# Mutating a minibinder against proteasome assembly chaperone 3

The target is proteasome assembly chaperone 3 from Nitrososphaerota.

Target sequence: MSSSDHRTIAVETENRKFDVKILKYENAFFISISEGPSRLGGMIISIGSGPSPSSSEIIPTRQDSLFLKLISQKMASEIRGLCIVSLSVQHELGAGPSKVLIEKITEAIRS

Starting binder: NNLTAEEEMEKFLNEAEEELKYLKAQGKTKLLKKKIKSLKKLAKKATPDEAKIINKIIKKIQKVLQ

A model of the two together, with the target as the first chain:
């Protein structure tokens, strides 16, 4: 994938389709993941510039809080900066879709 | 060319503001005030550039609470 400030990818797994929008700065990622309607949902911010990552919820979610924390901290650590991730899904991701999303987003960022 | 990275960030934060307004409408004012406190603590651990972004989020939440 060509280098850009903005990219969109589609992820299909387990008969579910997710649209992912990635905004990249030199020191930050803004990532939104939506299933169905294109909207923001639960949202977490992480910083990875220090010796260990730190996170804060911006918009609380009942489900998938571990996924949000893990991916935002992972991306913030990779860029040694800041990452905001939003997740708007129709029901809980579960382990399978969570793993695929992390893999595909990581692949998109590194390409 | 499309929007700059700064403009894309501001668009993203404006969309987040709409979700924050929804939380206030649900009576979640105390939660939002706690989020401001947590974000201020995060900003103290951040570099100046990161803190600038975090402070923009804090201002959006403060605006919603007014």
């Amino acid at each position: 994938m060509s280098s850009s400030d903005h990219r969109t990818i589609a992820v299909e797994t387990e008969n579910r389709k997710f649209d992912v929008k990635i905004l990249k700065y030199e020191n930050a990622f803004f990532i939104s993941i939506s299933e169905g309607p294109s909207r923001l949902g639960g949202m977490i911010i992480s910083i990875g510039s220090g010796p260990s990552p730190s996170s804060s919820e911006i918009i609380p979610t009942r489900q998938d809080s571990l996924f949000l924390k893990l991916i935002s901290q992972k991306m913030a650590s990779e860029i040694r900066g800041l990452c905001i991730v939003s997740l708007s899904v129709q029901h809980e991701l579960g382990a399978g879709p969570s793993k695929v999303l992390i893999e595909k987003i990581t692949e998109a960022i590194r390409s | 060319n499309n929007l700059t990275a700064e403009e894309e960030m501001e668009k993203f934060l404006n969309e987040a503001e709409e979700e924050l307004k929804y939380l206030k409408a649900q009576g979640k004012t105390k939660l939002l005030k706690k989020k401001i406190k947590s974000l201020k603590k995060l900003a103290k651990k951040a570099t100046p550039d990161e803190a600038k972004i975090i402070n923009k989020i804090i201002k959006k939440i403060q605006k919603v609470l007014q």

All structures here are computed, and every effect on binding is a prediction from them, not a measurement.

## 1. K45Q and E50R

The binder mutations K45Q and E50R give a mutant far inferior by the score to the template (the best design so far, here the starting binder). Gln45, in helix 2, gains a hydrogen bond to target Ser54. Arg50, in helix 3, keeps glutamate's bond to target Ser49 and adds one to the Arg80 backbone, but leaves Ile47. Charge reversal near that arginine may be costly, though neither mutation is tested alone.

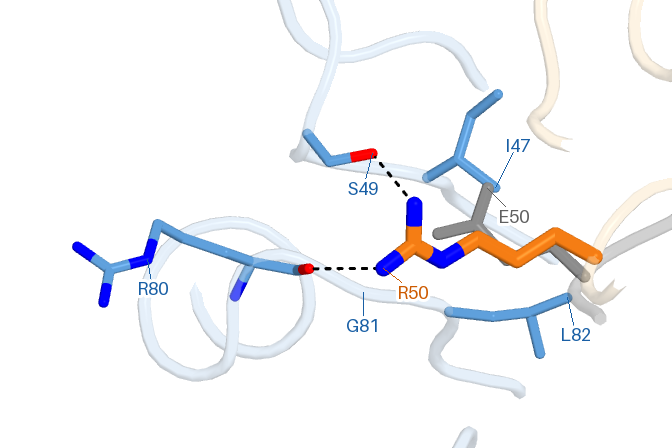
E50R near target Ile47, Ser49 and Arg80, with the old side chain gray, the new one orange and target residues blue. Each close-up shows one of several predicted models, with close polar atoms joined by dashes; a bond that most other predictions lack is treated as absent in the text.

## 2. A5P

A5P, in helix 1, leaves the score about level. Proline rests against target Tyr25 as alanine does, but the backbone hydrogen bond to it disappears. That bond seems dispensable, and the template stays.

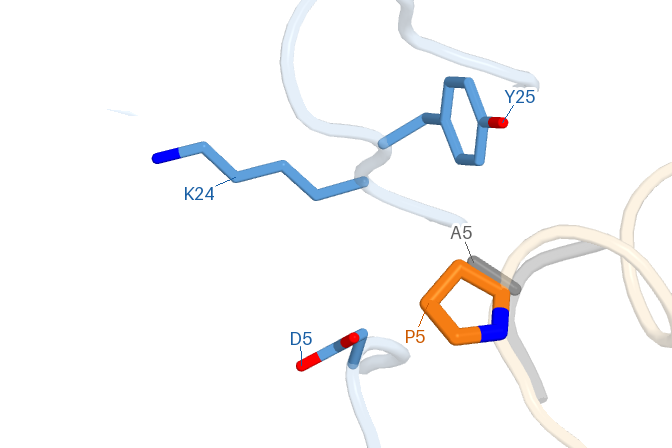
A5P beside target Asp5, Lys24 and Tyr25.

## 3. E50M and I53V

Combining E50M and I53V in helix 3 yields an inferior mutant. Met50 preserves the packing but loses the hydrogen bond to target Ser49. The smaller Val53 retains target Leu82 but no longer reaches Phe30. Either loss could be responsible.

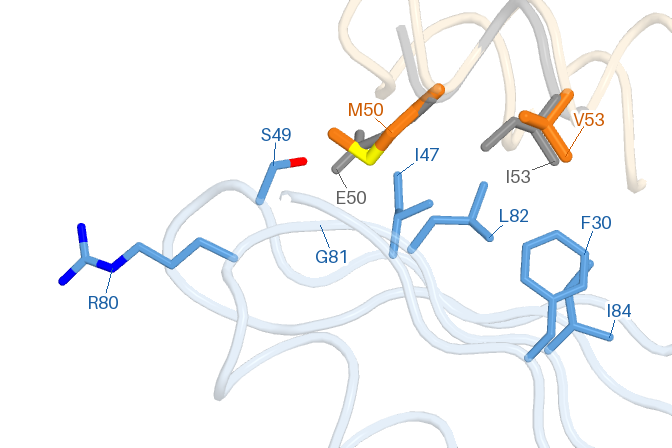
E50M and I53V among target Phe30, Ile47, Ser49 and Leu82.

## 4. L20W and K35N

With L20W and K35N, the score is essentially unchanged, so neither is kept. In helix 1, Leu20 only grazes the target, whereas Trp20 lies against target Ile58 and hydrogen-bonds to its backbone. In helix 2, Asn35 trades lysine's salt bridge with target Glu57 for a bond to that same backbone. Gains and losses may cancel.

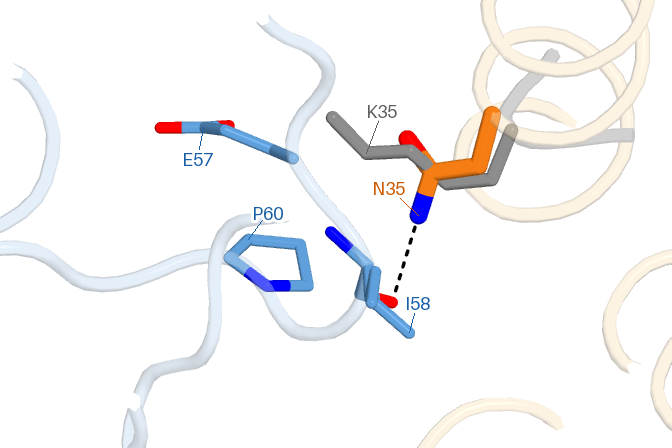
K35N near target Glu57, Ile58 and Pro60.

## 5. E6V and I57L

The mutant carrying E6V and I57L is inferior by the score. Binder residue 6, in helix 1, only brushes target Tyr25 in either form, and residue 57, in helix 3, still meets target Ile58. The contacts do not explain the decline.

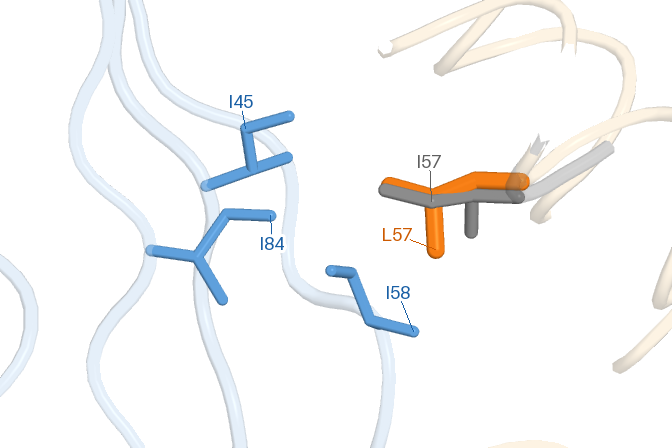
I57L beside target Ile45, Ile58 and Ile84.

## 6. N14D

N14D makes no appreciable difference. Neither asparagine nor aspartate at this helix 1 position touches the target consistently, which probably explains why the added charge is tolerated. The template is retained.

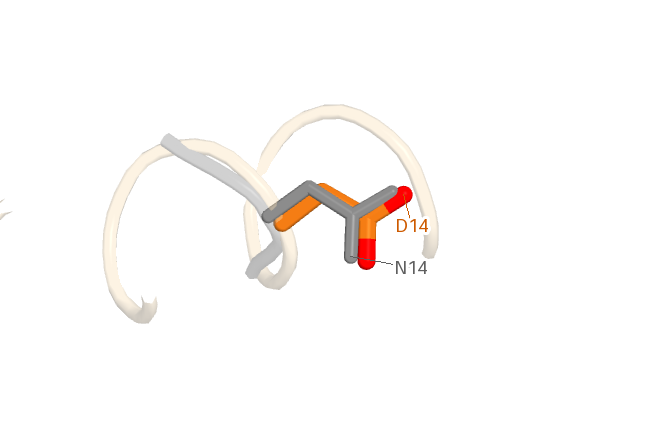
N14D, with no target residue close enough to draw.

## 7. E50D

By the score, E50D is inferior. Aspartate keeps the charge but is one methylene shorter. It hydrogen-bonds to target Asn27 instead of Ser49 and loses Ile47, while retaining Gly81 and Leu82. Of the residues tried here, only glutamate engages both Ile47 and Ser49, suggesting that its length and polar tip both matter.

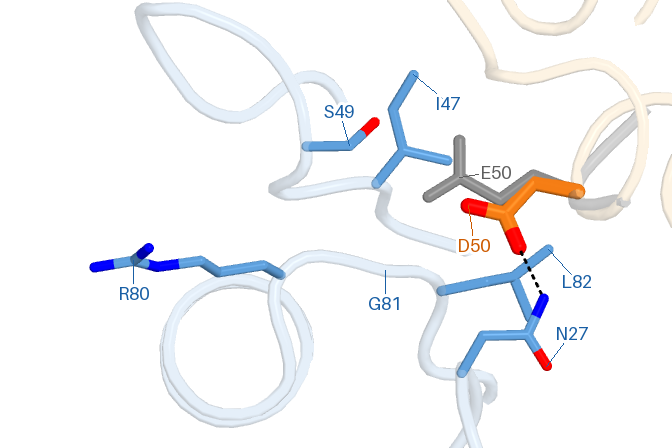
E50D among target Asn27, Ile47, Ser49 and Leu82.

## 8. L20F

L20F also proves inferior to the template. Phenylalanine settles against target Ile58, which leucine scarcely reaches, and binder Lys35 gains contact there too. These additions do not account for the result, but they show that more contact need not improve predicted binding.

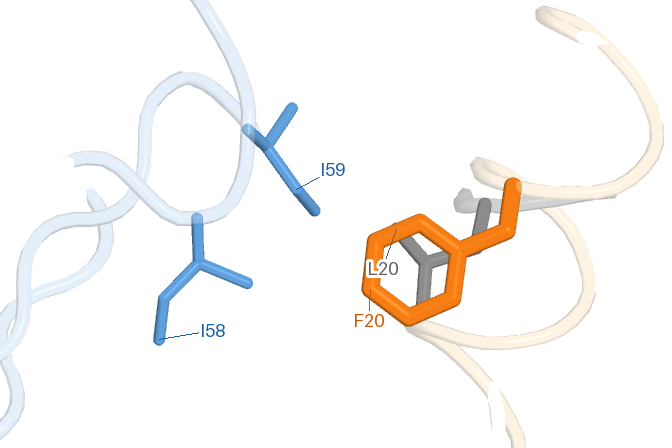
L20F next to target Ile58 and Ile59.

## 9. K35T

K35T is superior by the score and becomes the template. Threonine gives up the salt bridge with target Glu57 and nestles against Ile58, while binder Phe12 gains contact with target Leu40. Exposed salt bridges often contribute little, and a compact, partly nonpolar side chain may fit better here. The level result in mutant 4, which also lacks the bridge, is consistent with this.

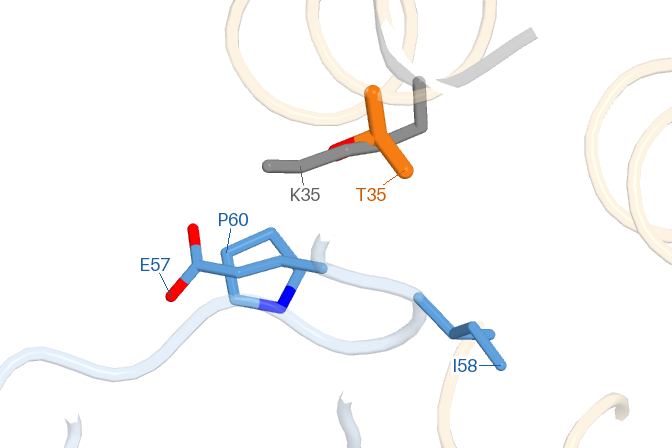
K35T beside target Glu57, Ile58 and Pro60.

## 10. L31Y

Adding L31Y, in helix 2, produces a superior mutant, which is carried forward. Leucine contacts only target Pro60. Tyrosine keeps that contact, takes over from binder Thr35 against target Ile58, and hydrogen-bonds to Glu57 and the Ile58 backbone. A ring tipped with a hydroxyl seems well suited to this strand end, where nonpolar surface and polar groups lie together.

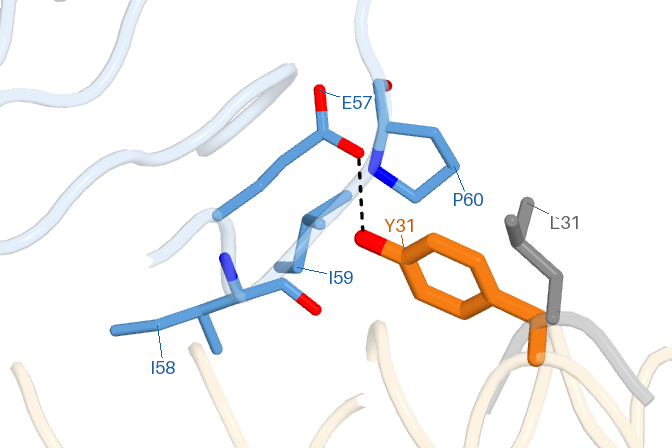
L31Y alongside target Glu57, Ile58, Ile59 and Pro60.

## 11. E8H and L20H

Together, E8H and L20H in helix 1 score as inferior. His8 stays against target Leu23 but loses glutamate's salt bridge to Lys21. His20 hydrogen-bonds to the backbone of target Ile58, while binder Tyr31 loses its hydrogen bonds and its Ile58 packing. The missing bridge, competition for that backbone, or both may be at fault.

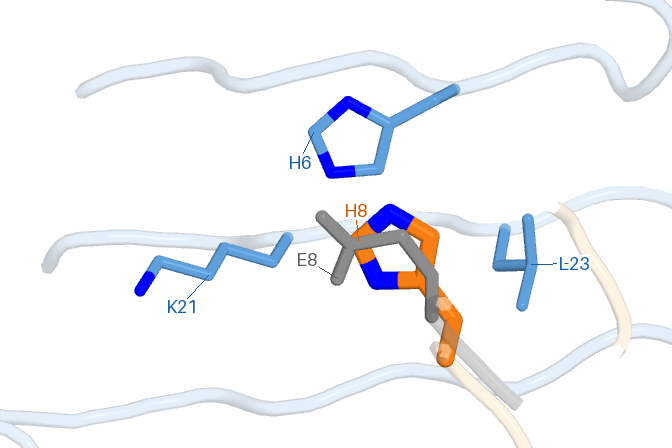
E8H near target His6, Lys21 and Leu23.

## 12. E19L and I53W

The pair E19L and I53W is superior by the score, and both enter the template. In helix 1, Leu19 exchanges a salt bridge with target Arg39 and contact with Ile59 for packing against Leu40 and Gly41. Trp53 retains isoleucine's target partners, Phe30 and Leu82, extends to Tyr25 and Ala28, and hydrogen-bonds to Asn27. Both plausibly bury more nonpolar surface, but their contributions cannot be separated.

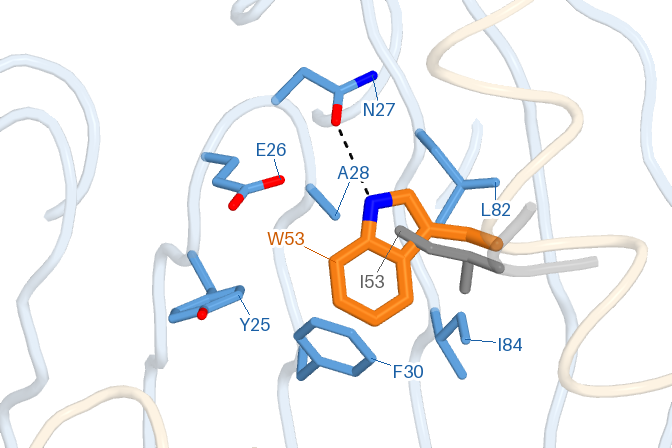
I53W among target Tyr25, Asn27, Ala28, Phe30 and Leu82.

## 13. E6K and I54Q

E6K with I54Q is far inferior. In the template, Glu6 leans on target Tyr25, and Ile54, in helix 3, on target Leu82. The mutant cannot be placed reliably on the target, so its contacts are unknown. Charge reversal at position 6 or a polar amide at a hydrophobic contact could be the cause.

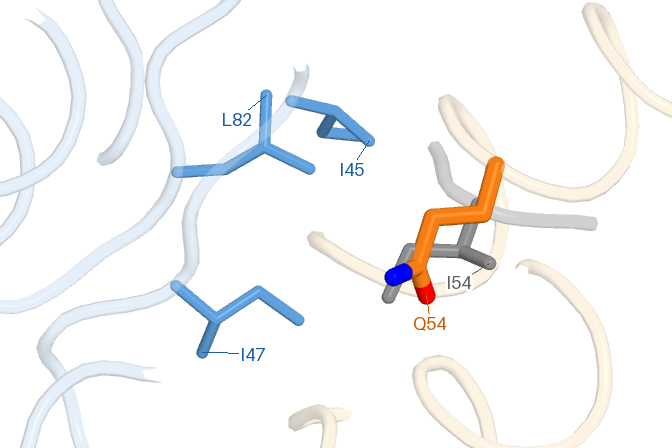
I54Q near target Ile45, Ile47 and Leu82.

## 14. A5N

The score marks A5N as far inferior. Asparagine keeps alanine's contact with target Ser4 and adds a hydrogen bond to the Lys24 backbone. Elsewhere contacts shift, with binder Glu8, Leu20 and Ala46 losing target His6, Ile59 and Ile47, respectively. Since proline is tolerated in mutant 2, the polar amide may be unsettling the fit, though the size of the drop is hard to explain.

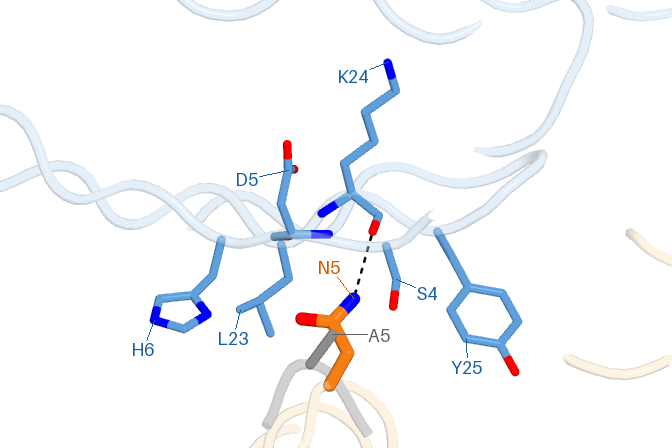
A5N beside target Ser4, Lys24 and Tyr25.

## 15. L42F

L42F, in helix 2, gives a far inferior mutant. Phenylalanine keeps leucine's contacts with target Ile45, Ile47, Ser54 and Ser55 and adds Ser46 and Ser56. However, binder Ser38 loses its backbone hydrogen bond to target Ser56, and binder Ala16 and Leu23 part from target Met43 and Pro60. The larger ring may wedge the surfaces apart.

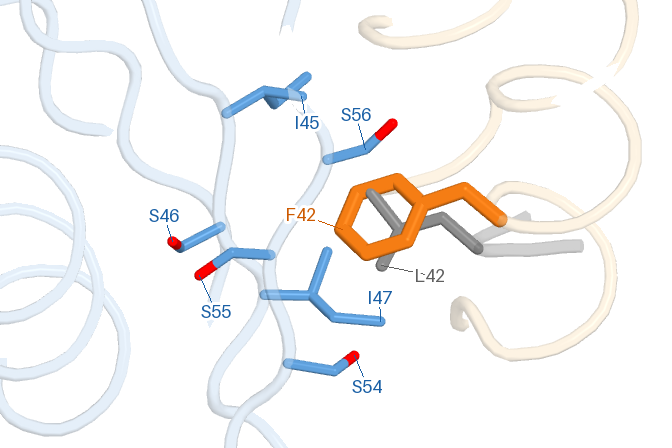
L42F against target Ile45, Ile47 and Ser54 to Ser56.

## 16. A5P and W53T

A5P combined with W53T is inferior by the score. Pro5 moves from target Ser4 to Asp5 and Tyr25, making a backbone hydrogen bond to the latter. Thr53 keeps only Leu82 of tryptophan's target partners. Because A5P alone is neutral on an earlier template, losing the indole is the likelier cause.

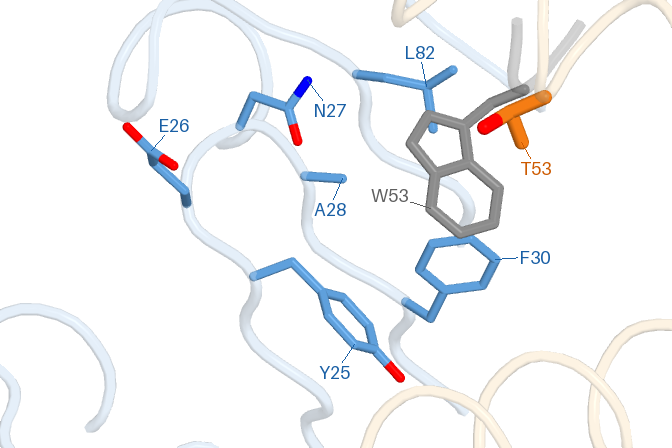
W53T among target Tyr25, Asn27, Phe30 and Leu82.

## The resulting design

The best design is mutant 12, which carries E19L, L31Y, K35T and I53W. It is far superior to the starting binder by the score, and its interface is predicted with confidence.

Final binder: NNLTAEEEMEKFLNEAEELLKYLKAQGKTKYLKKTIKSLKKLAKKATPDEAKWINKIIKKIQKVLQ

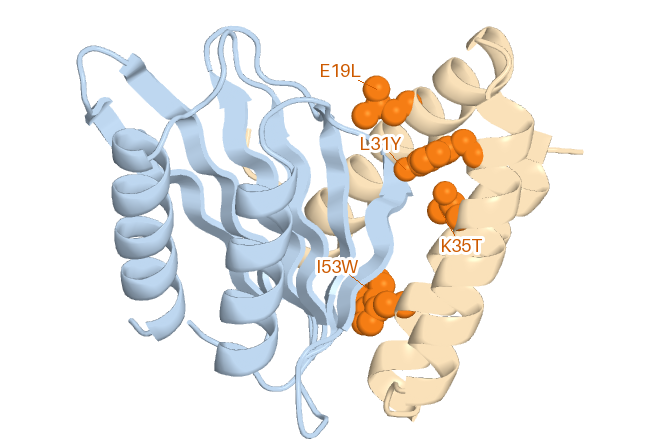
The final complex, with the target pale blue, the binder pale orange and side chains that differ from the start as orange spheres.

## What the target wants

The predictions favor nonpolar coverage of the target's strands, with hydrogen bonds at the margins. In helix 1, binder Met9 and Phe12, never varied, cover target Tyr25, Phe30, Met43 and Ile84, while Leu19 meets Leu40. In helix 2, position 31 favors tyrosine for target Glu57, Ile58 and Pro60, position 35 a compact threonine, and position 42 leucine against Ile45 and Ile47. In helix 3, glutamate at 50 spans target Ile47 and Ser49, a large aromatic at 53 appears to suit the patch around Tyr25 and Phe30, and Ile54 covers Leu82.

The predictions disfavor asparagine at binder position 5, phenylalanine at 20 or 42, and a shortened side chain at 50. Paired mutations caution, less firmly, against shrinking residue 53, making residue 54 polar or removing Glu8. A new hydrogen bond or extra bulk appears useful only when the rest of the interface stays seated.